# Fitting a helical minibinder to shikimate kinase

A phenylalanine on one helix of shikimate kinase from Eubacteriales lies against the third helix of a 73-residue minibinder. Around it, the target offers a proline, glycine-bearing loops and a mix of acidic and basic side chains.

Target sequence: MKNLYLCGFMGAGKTTVAKALSKRLELPCYDTDDLIVLQAGMPIPAIFSKEGEEGFRRRETACLRQLGGQSGAVIATGGGLVMNPKNVEIMKNQGILVFLDAPFELCYLRIHGDKNRPNAASRTKEELYALYRERKTVYRKASDAVIACRNRLAPVLNQLEQLYKENE

Starting binder: STPKERRVAALLRAFEEELARIFERLKDGEISLDELVRLSEELLAEYARDPDVRGLAEKTHRAFMAYIRYYIG

Computed backbone of the complex, before any changes:
Amino acid sequence: MKNLYLCGFMGAGKTTVAKALSKRLELPCYDTDDLIVLQAGMPIPAIFSKEGEEGFRRRETACLRQLGGQSGAVIATGGGLVMNPKNVEIMKNQGILVFLDAPFELCYLRIHGDKNRPNAASRTKEELYALYRERKTVYRKASDAVIACRNRLAPVLNQLEQLYKENE
Amino acid sequence: STPKERRVAALLRAFEEELARIFERLKDGEISLDELVRLSEELLAEYARDPDVRGLAEKTHRAFMAYIRYYIG
């Protein structure tokens, strides 16, 4: 059984989708950031402080290599992990990389949740949109498949389940 | 290590754990990115009142913000 890796912008629903799909497929569910914290024995701010961004990137790659090797799992990836082409190569060797393509406004709503800070949110929202556009290009290019995500979970899960079973 | 070094290390670990909790709240949708920035700066100001911790806390906060940028963009 191959691994199923989910990528996408923050707020796209990667964790929610991964957990629900794990239950449908009866596969383990992992989050790469959680695995990195567990193995390092320290929270991510400490990893960045002690080892820098380069150290965190090495831990991301090591995490992916450890996930390779056998029975399939559903894996939610951190937003920056796919930016490294080496990581993309590893994931595609071990299974299927899928981009959960959610509209910016949906991602933004899930990240914020607070509608009472219009001016400060406007500047941050514009910066987030620029990053969203840039990252969407990378996610789309890297992935084996792209699934459009709206508010409804069931259509996303149905497409992912079909995709996974067709690629067994 | 000295008693002072152990105290500073404990305070720094607590700061790191509080920052991690703030980030979890962002991921859960409980706070905005702007709120995360404000909360983390308020937390830094609290820990930076201790001169023995200030430099280390400032370094940790910069690392946290670098992670946030890495995670988002």

All structures and binding outcomes here are computed predictions, and none comes from an assay. Each mutant carries edits to the binder and is compared with the working design, the best so far, which is replaced only when a mutant improves on it.

## Helices 1 and 3 against the target's Pro45 and Phe48

Aspartate in place of Glu16, with valine in place of Ala66, is predicted to destabilize the complex greatly. Before the edits, Glu16 in helix 1 rests on target Ala46, and Ala66 in helix 3 on target Phe48. Aspartate shortens one side chain, while valine adds branching that helices tend to disfavor. The mutant cannot be placed reliably, and either edit could be responsible.

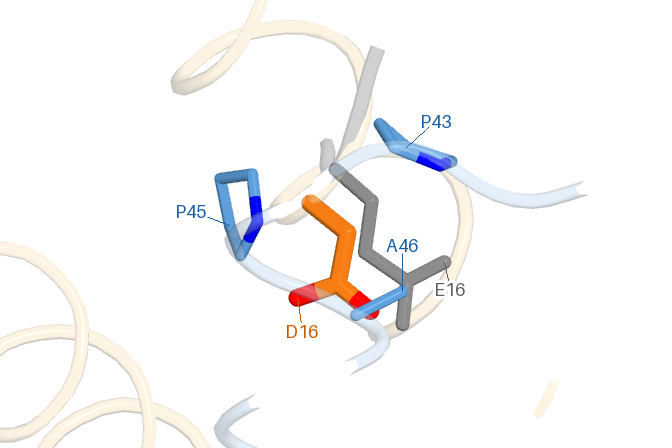
Aspartate in place of Glu16 near target Pro43, Pro45 and Ala46, with the old side chain gray, the new one orange and target residues blue. In every panel, a dashed line is a polar contact in that particular model; a bond that most other predictions lack is treated as absent in the text.

With serine in place of Gly29 and phenylalanine in place of Tyr70, the prediction is a destabilized complex. Gly29, in a loop, only grazes target Arg110. Tyr70, in helix 3, nestles among target Phe48, Glu53, Phe56 and Arg57, hydrogen bonding to Glu60 and the Gly80 backbone. Losing its hydroxyl is a plausible cause, though the edits are paired and the new binding geometry is uncertain.

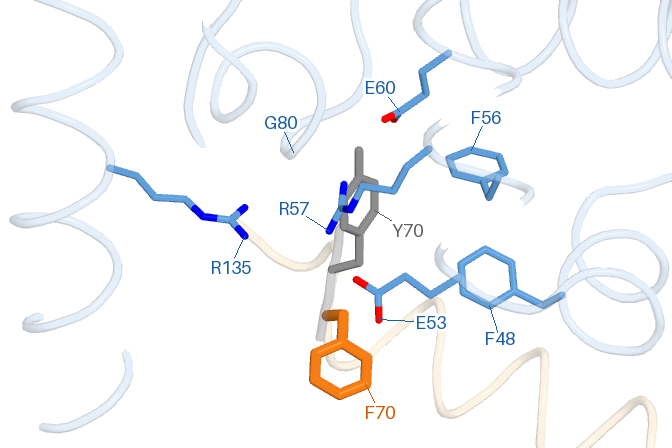
Phenylalanine in place of Tyr70, among target Phe48, Phe56, Glu60 and Gly80.

Lysine in place of Phe64 is predicted to destabilize the complex severely. The helix 3 ring lies on target Pro45, a favorable pairing of nonpolar surfaces. A flexible, charged chain is probably a poor substitute, and no dependable bound arrangement emerges.

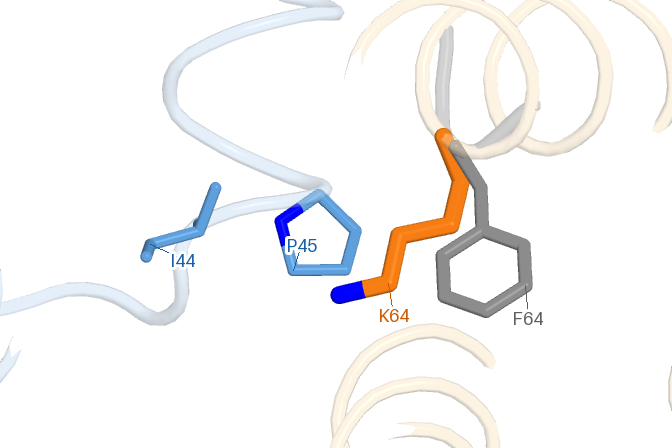
Lysine in place of Phe64, overlaid on the earlier pose beside target Ile44 and Pro45.

Phenylalanine in place of Tyr67 and arginine in place of Tyr70 are together predicted to stabilize the complex. In helix 3, Phe67 retains the contacts with target Ile44, Phe48 and Phe56 but gives up a hydrogen bond to target Asp33. Arg70 trades aromatic packing for salt bridges to target Glu53 and Glu60, while approaching the like charge of target Arg57. This mutant alone cannot apportion the credit. Both edits enter the working design.

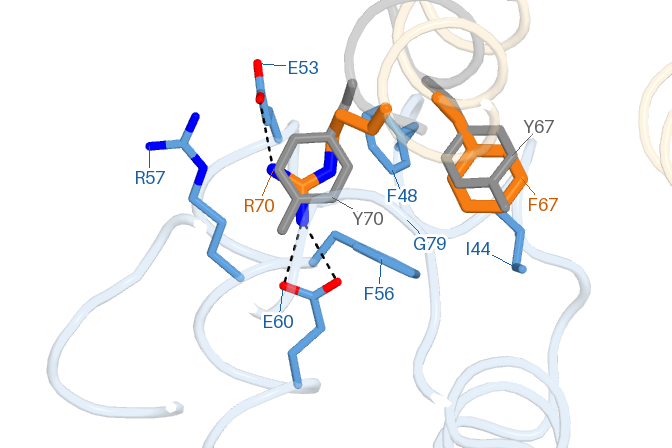
Phenylalanine in place of Tyr67 and arginine in place of Tyr70, with target Ile44, Phe48, Glu53, Phe56 and Glu60.

## Helix 1, the following loop and their neighbors

Threonine in place of Ser32 leaves predicted stability about the same. This loop position still touches target His112 and now reaches Ile111 too, with no evident benefit. Serine stays.

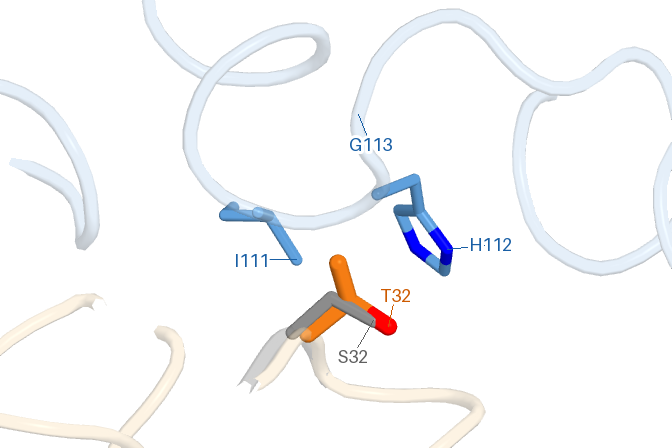
Threonine in place of Ser32, beside target Ile111, His112 and Gly113.

A large destabilization is predicted for aspartate in place of Glu16 combined with valine in place of Ala63. Position 16 lets go of target Pro45 and Ala46, and position 63, in helix 3, of target Phe48. The binder shifts, separating its Leu19 from target Pro45 and its Phe67 from target Phe56. New contacts elsewhere apparently fail to compensate.

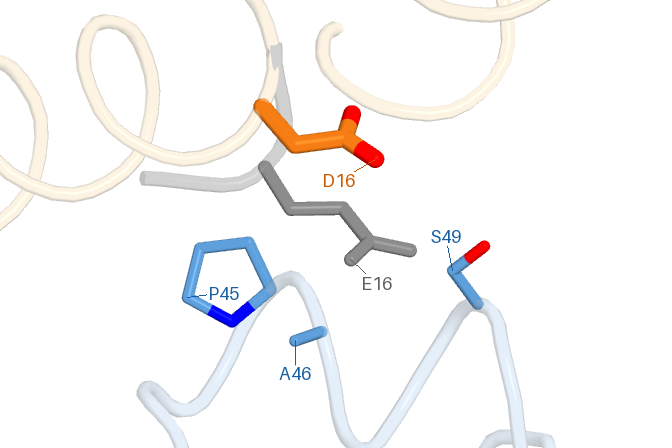
Aspartate in place of Glu16, near target Pro45, Ala46 and Ser49.

Arginine in place of Glu16, plus glutamine in place of Leu19, is predicted to destabilize the complex sharply. Both original side chains touch target Pro45. One edit reverses a charge and the other makes a nonpolar contact polar, but their effects cannot be separated, and the mutant has no trustworthy placement.

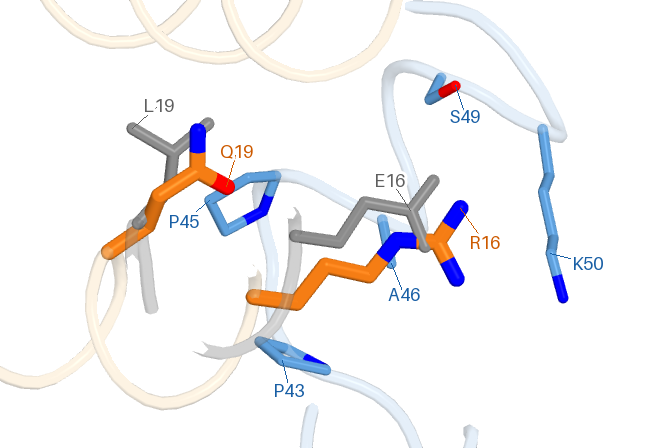
Arginine in place of Glu16 and glutamine in place of Leu19, near target Pro45, Ala46 and Lys50.

Pairing aspartate in place of Glu16 with valine in place of Phe67 is predicted to be strongly destabilizing. The bound geometry is unresolved, but valine seems too small to span target Ile44, Phe48 and Phe56 as the ring does. Every mutant containing Asp16 fares badly, which casts suspicion on that edit without isolating it.

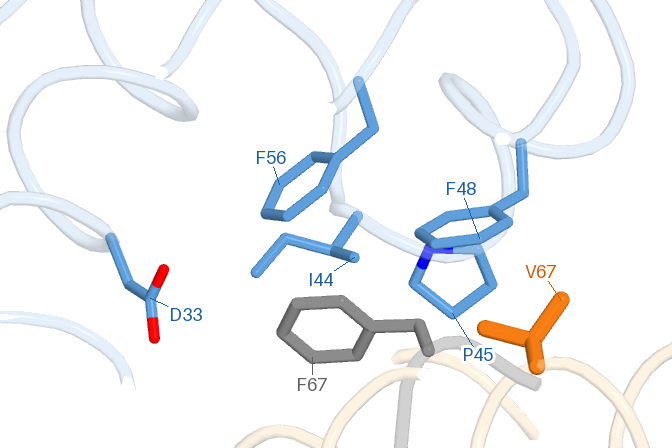
Valine in place of Phe67, facing target Ile44, Phe48 and Phe56.

Tryptophan in place of Leu19, with glutamine in place of the binder's Asp34, is predicted to destabilize the complex greatly. In the working design, Leu19 meets target Pro45, and Asp34 in helix 2 hydrogen bonds to target His112 and Ser122. Added bulk or lost charge could matter, but there is no reliable structure to inspect.

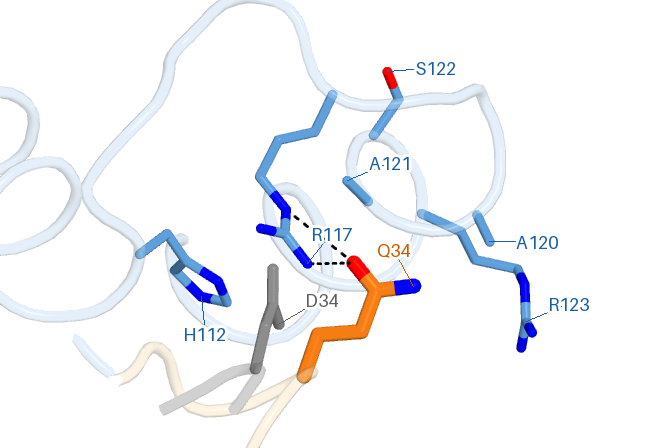
Glutamine in place of binder Asp34, near target His112, Arg117 and Ser122.

## The C-terminal end and the face of helix 1

Glutamine in place of Glu16 and serine in place of Gly73 are predicted to destabilize the complex. Gln16 keeps target Ala46 but loses Pro45. The terminal Ser73 retains a backbone hydrogen bond to target Arg135, loses one to Tyr139 and gains a bond to Arg123. Its neighbor Ile72 loses packing with target Phe9 and a backbone bond to Met10, so the cost may be spread across several sites.

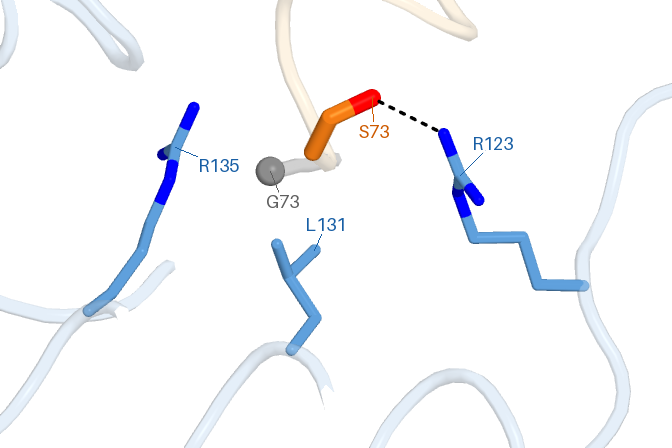
Serine in place of Gly73, with the old binder overlaid on the new pose near target Arg123, Leu131 and Arg135.

Tyrosine in place of Leu19 is predicted to be destabilizing. Both side chains rest on target Pro45, so the contacts do not explain the difference.

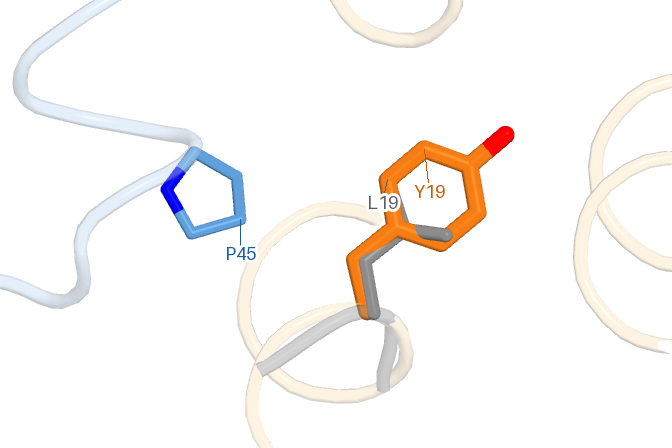
Tyrosine in place of Leu19, beside target Pro45.

For tyrosine in place of Lys27, the prediction is a destabilized complex. The helix 1 lysine forms salt bridges with target Asp31 and Asp34, whereas tyrosine settles on target Pro43, Ile44 and Pro45. The binder moves, taking its Glu16 off target Ala46 and its Leu19 off target Pro45. The charge pairing probably helps hold this helix in register.

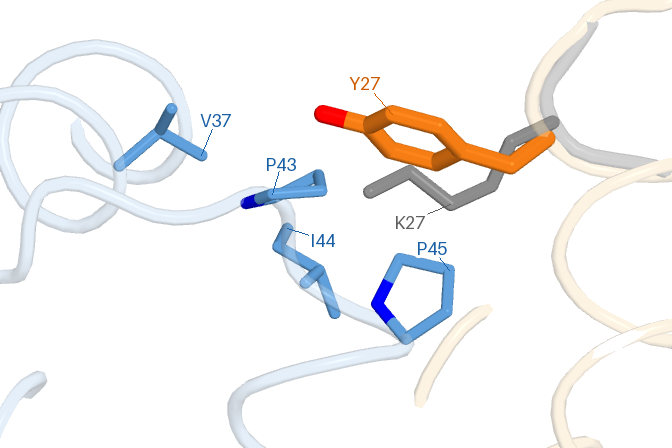
Tyrosine in place of Lys27, with the old binder overlaid on the new pose near target Pro43, Ile44 and Pro45.

Lysine in place of Gly73 makes little difference to predicted stability. The backbone still bonds to target Arg135, though no longer to Tyr139, and the new positive charge sits near target Arg123. Gains and losses elsewhere may cancel out. Glycine remains.

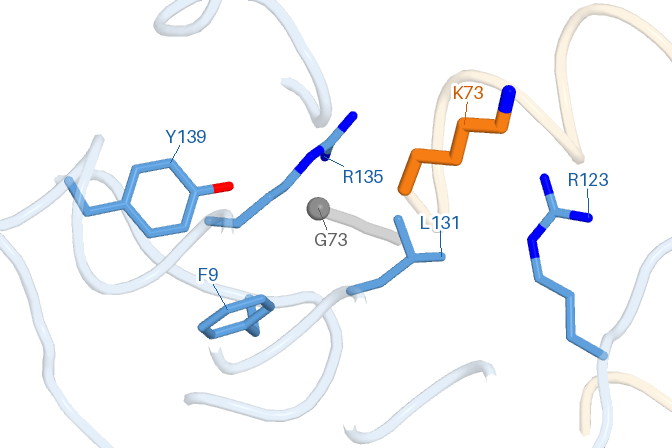
Lysine in place of Gly73, near target Arg123, Arg135 and Tyr139.

Tryptophan in place of Phe67 is predicted to destabilize the complex. It touches the same target residues, Ile44, Phe48 and Phe56, and binder Glu16 even gains a hydrogen bond to target Ser49. The contacts offer no clear cause, although the larger ring may fit less comfortably.

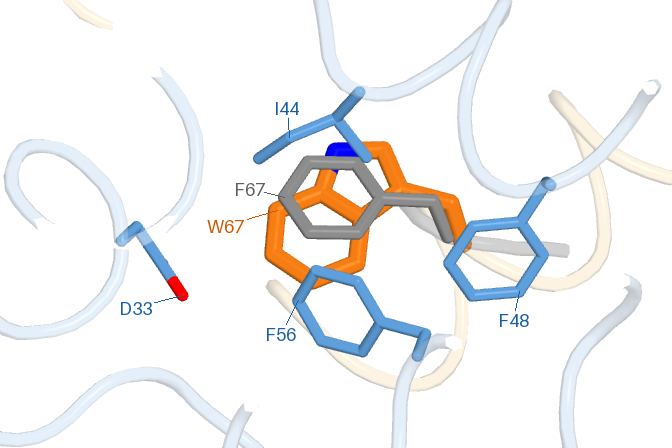
Tryptophan in place of Phe67, among target Asp33, Ile44, Phe48 and Phe56.

Histidine in place of Leu19 brings a predicted destabilization. Position 19 loses its hold on target Pro45, and the binder shifts so that its Phe23 meets the proline instead. Binder Glu16 and Ala63 also leave target Ala46 and Phe48, respectively. Together with the tyrosine mutant, this suggests that leucine's aliphatic shape suits the spot better than a ring.

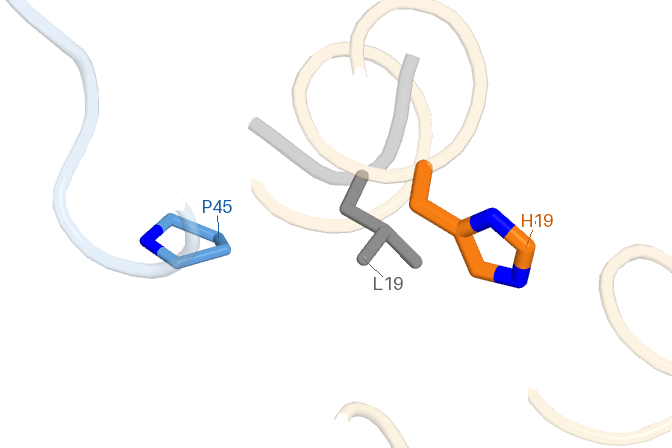
Histidine in place of Leu19, near target Pro45.

## The pocket at target Glu60 and the binder's periphery

Tyrosine in place of Arg70 is predicted to stabilize the complex greatly. The salt bridges to target Glu53 and Glu60 go, but so does the like-charge encounter with Arg57. The ring regains target Phe48 and Phe56, its hydroxyl bonds to Glu60, and its backbone bonds to Arg135. Filling this pocket appears to matter more than pairing its charges.

This mutant becomes the working design. It differs from the start only by Phe67, so the earlier gain can now be credited to that edit, apparently achieved despite Arg70.

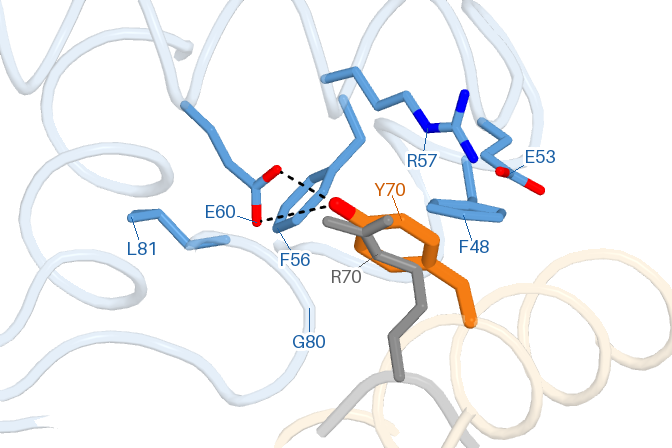
Tyrosine in place of Arg70, among target Phe48, Glu53, Phe56, Arg57 and Glu60.

Serine in place of Thr2 leaves predicted stability essentially unchanged. Neither residue makes lasting contact with the target from this N-terminal loop, and threonine is kept.

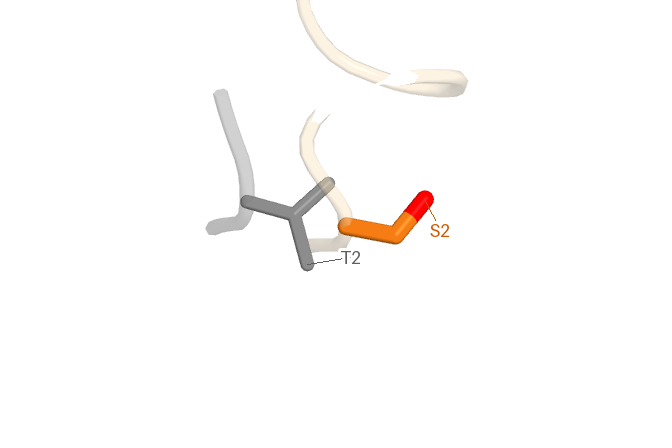
Serine in place of Thr2, with no target residue close enough to show.

Glutamate in place of Ala66 is predicted to stabilize the complex. Position 66 still lies on target Phe48, while binder Tyr71 gains contact with target Asp33. Glutamate's methylene groups may offer the ring more surface; no new salt bridge appears, and the cause remains uncertain. The edit is kept.

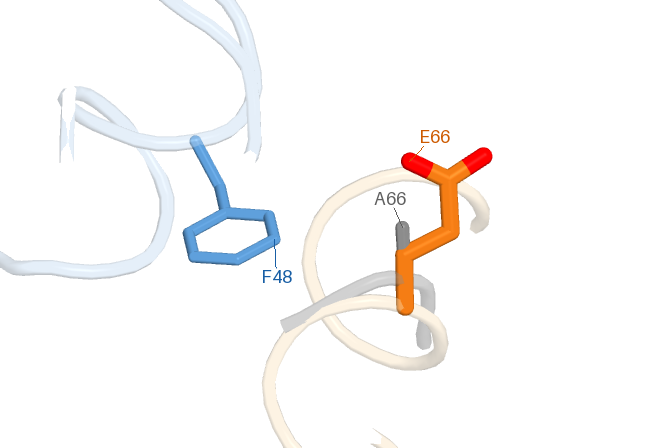
Glutamate in place of Ala66, against target Phe48.

## The interface as a whole

The best design overall carries glutamate in place of Ala66 and phenylalanine in place of Tyr67. Its interface is modelled with confidence, and its complex is predicted to be far more stable than the starting one.

Final binder: STPKERRVAALLRAFEEELARIFERLKDGEISLDELVRLSEELLAEYARDPDVRGLAEKTHRAFMEFIRYYIG

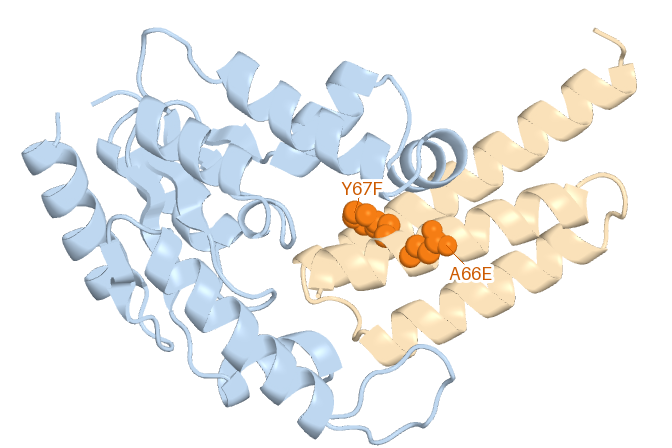
The final complex, with the target pale blue, the binder pale orange and its changed side chains, Glu66 and Phe67, as orange spheres.

The predictions favor an aromatic face on helix 3. Phe64 covers target Pro45, Phe67 fits among target Ile44, Phe48 and Phe56, and Tyr70 combines ring packing with hydrogen bonds to target Glu60 and Gly80. Glutamate is preferred to alanine at position 66. Tyr71 and Ile72, never edited, extend this face to target Met10 and Arg135.

On helix 1, the predictions favor leucine at 19 against target Pro45 and a positive lysine at 27 facing the target's aspartates. Glu16 seems worth keeping, though it is only ever edited alongside another residue. The edits made singly at 2, 32 and 73 offer no predicted gain. The choices to avoid are lysine at 64, a hydroxyl or a larger ring at 67, arginine at 70, and aromatic replacements at 19 or 27.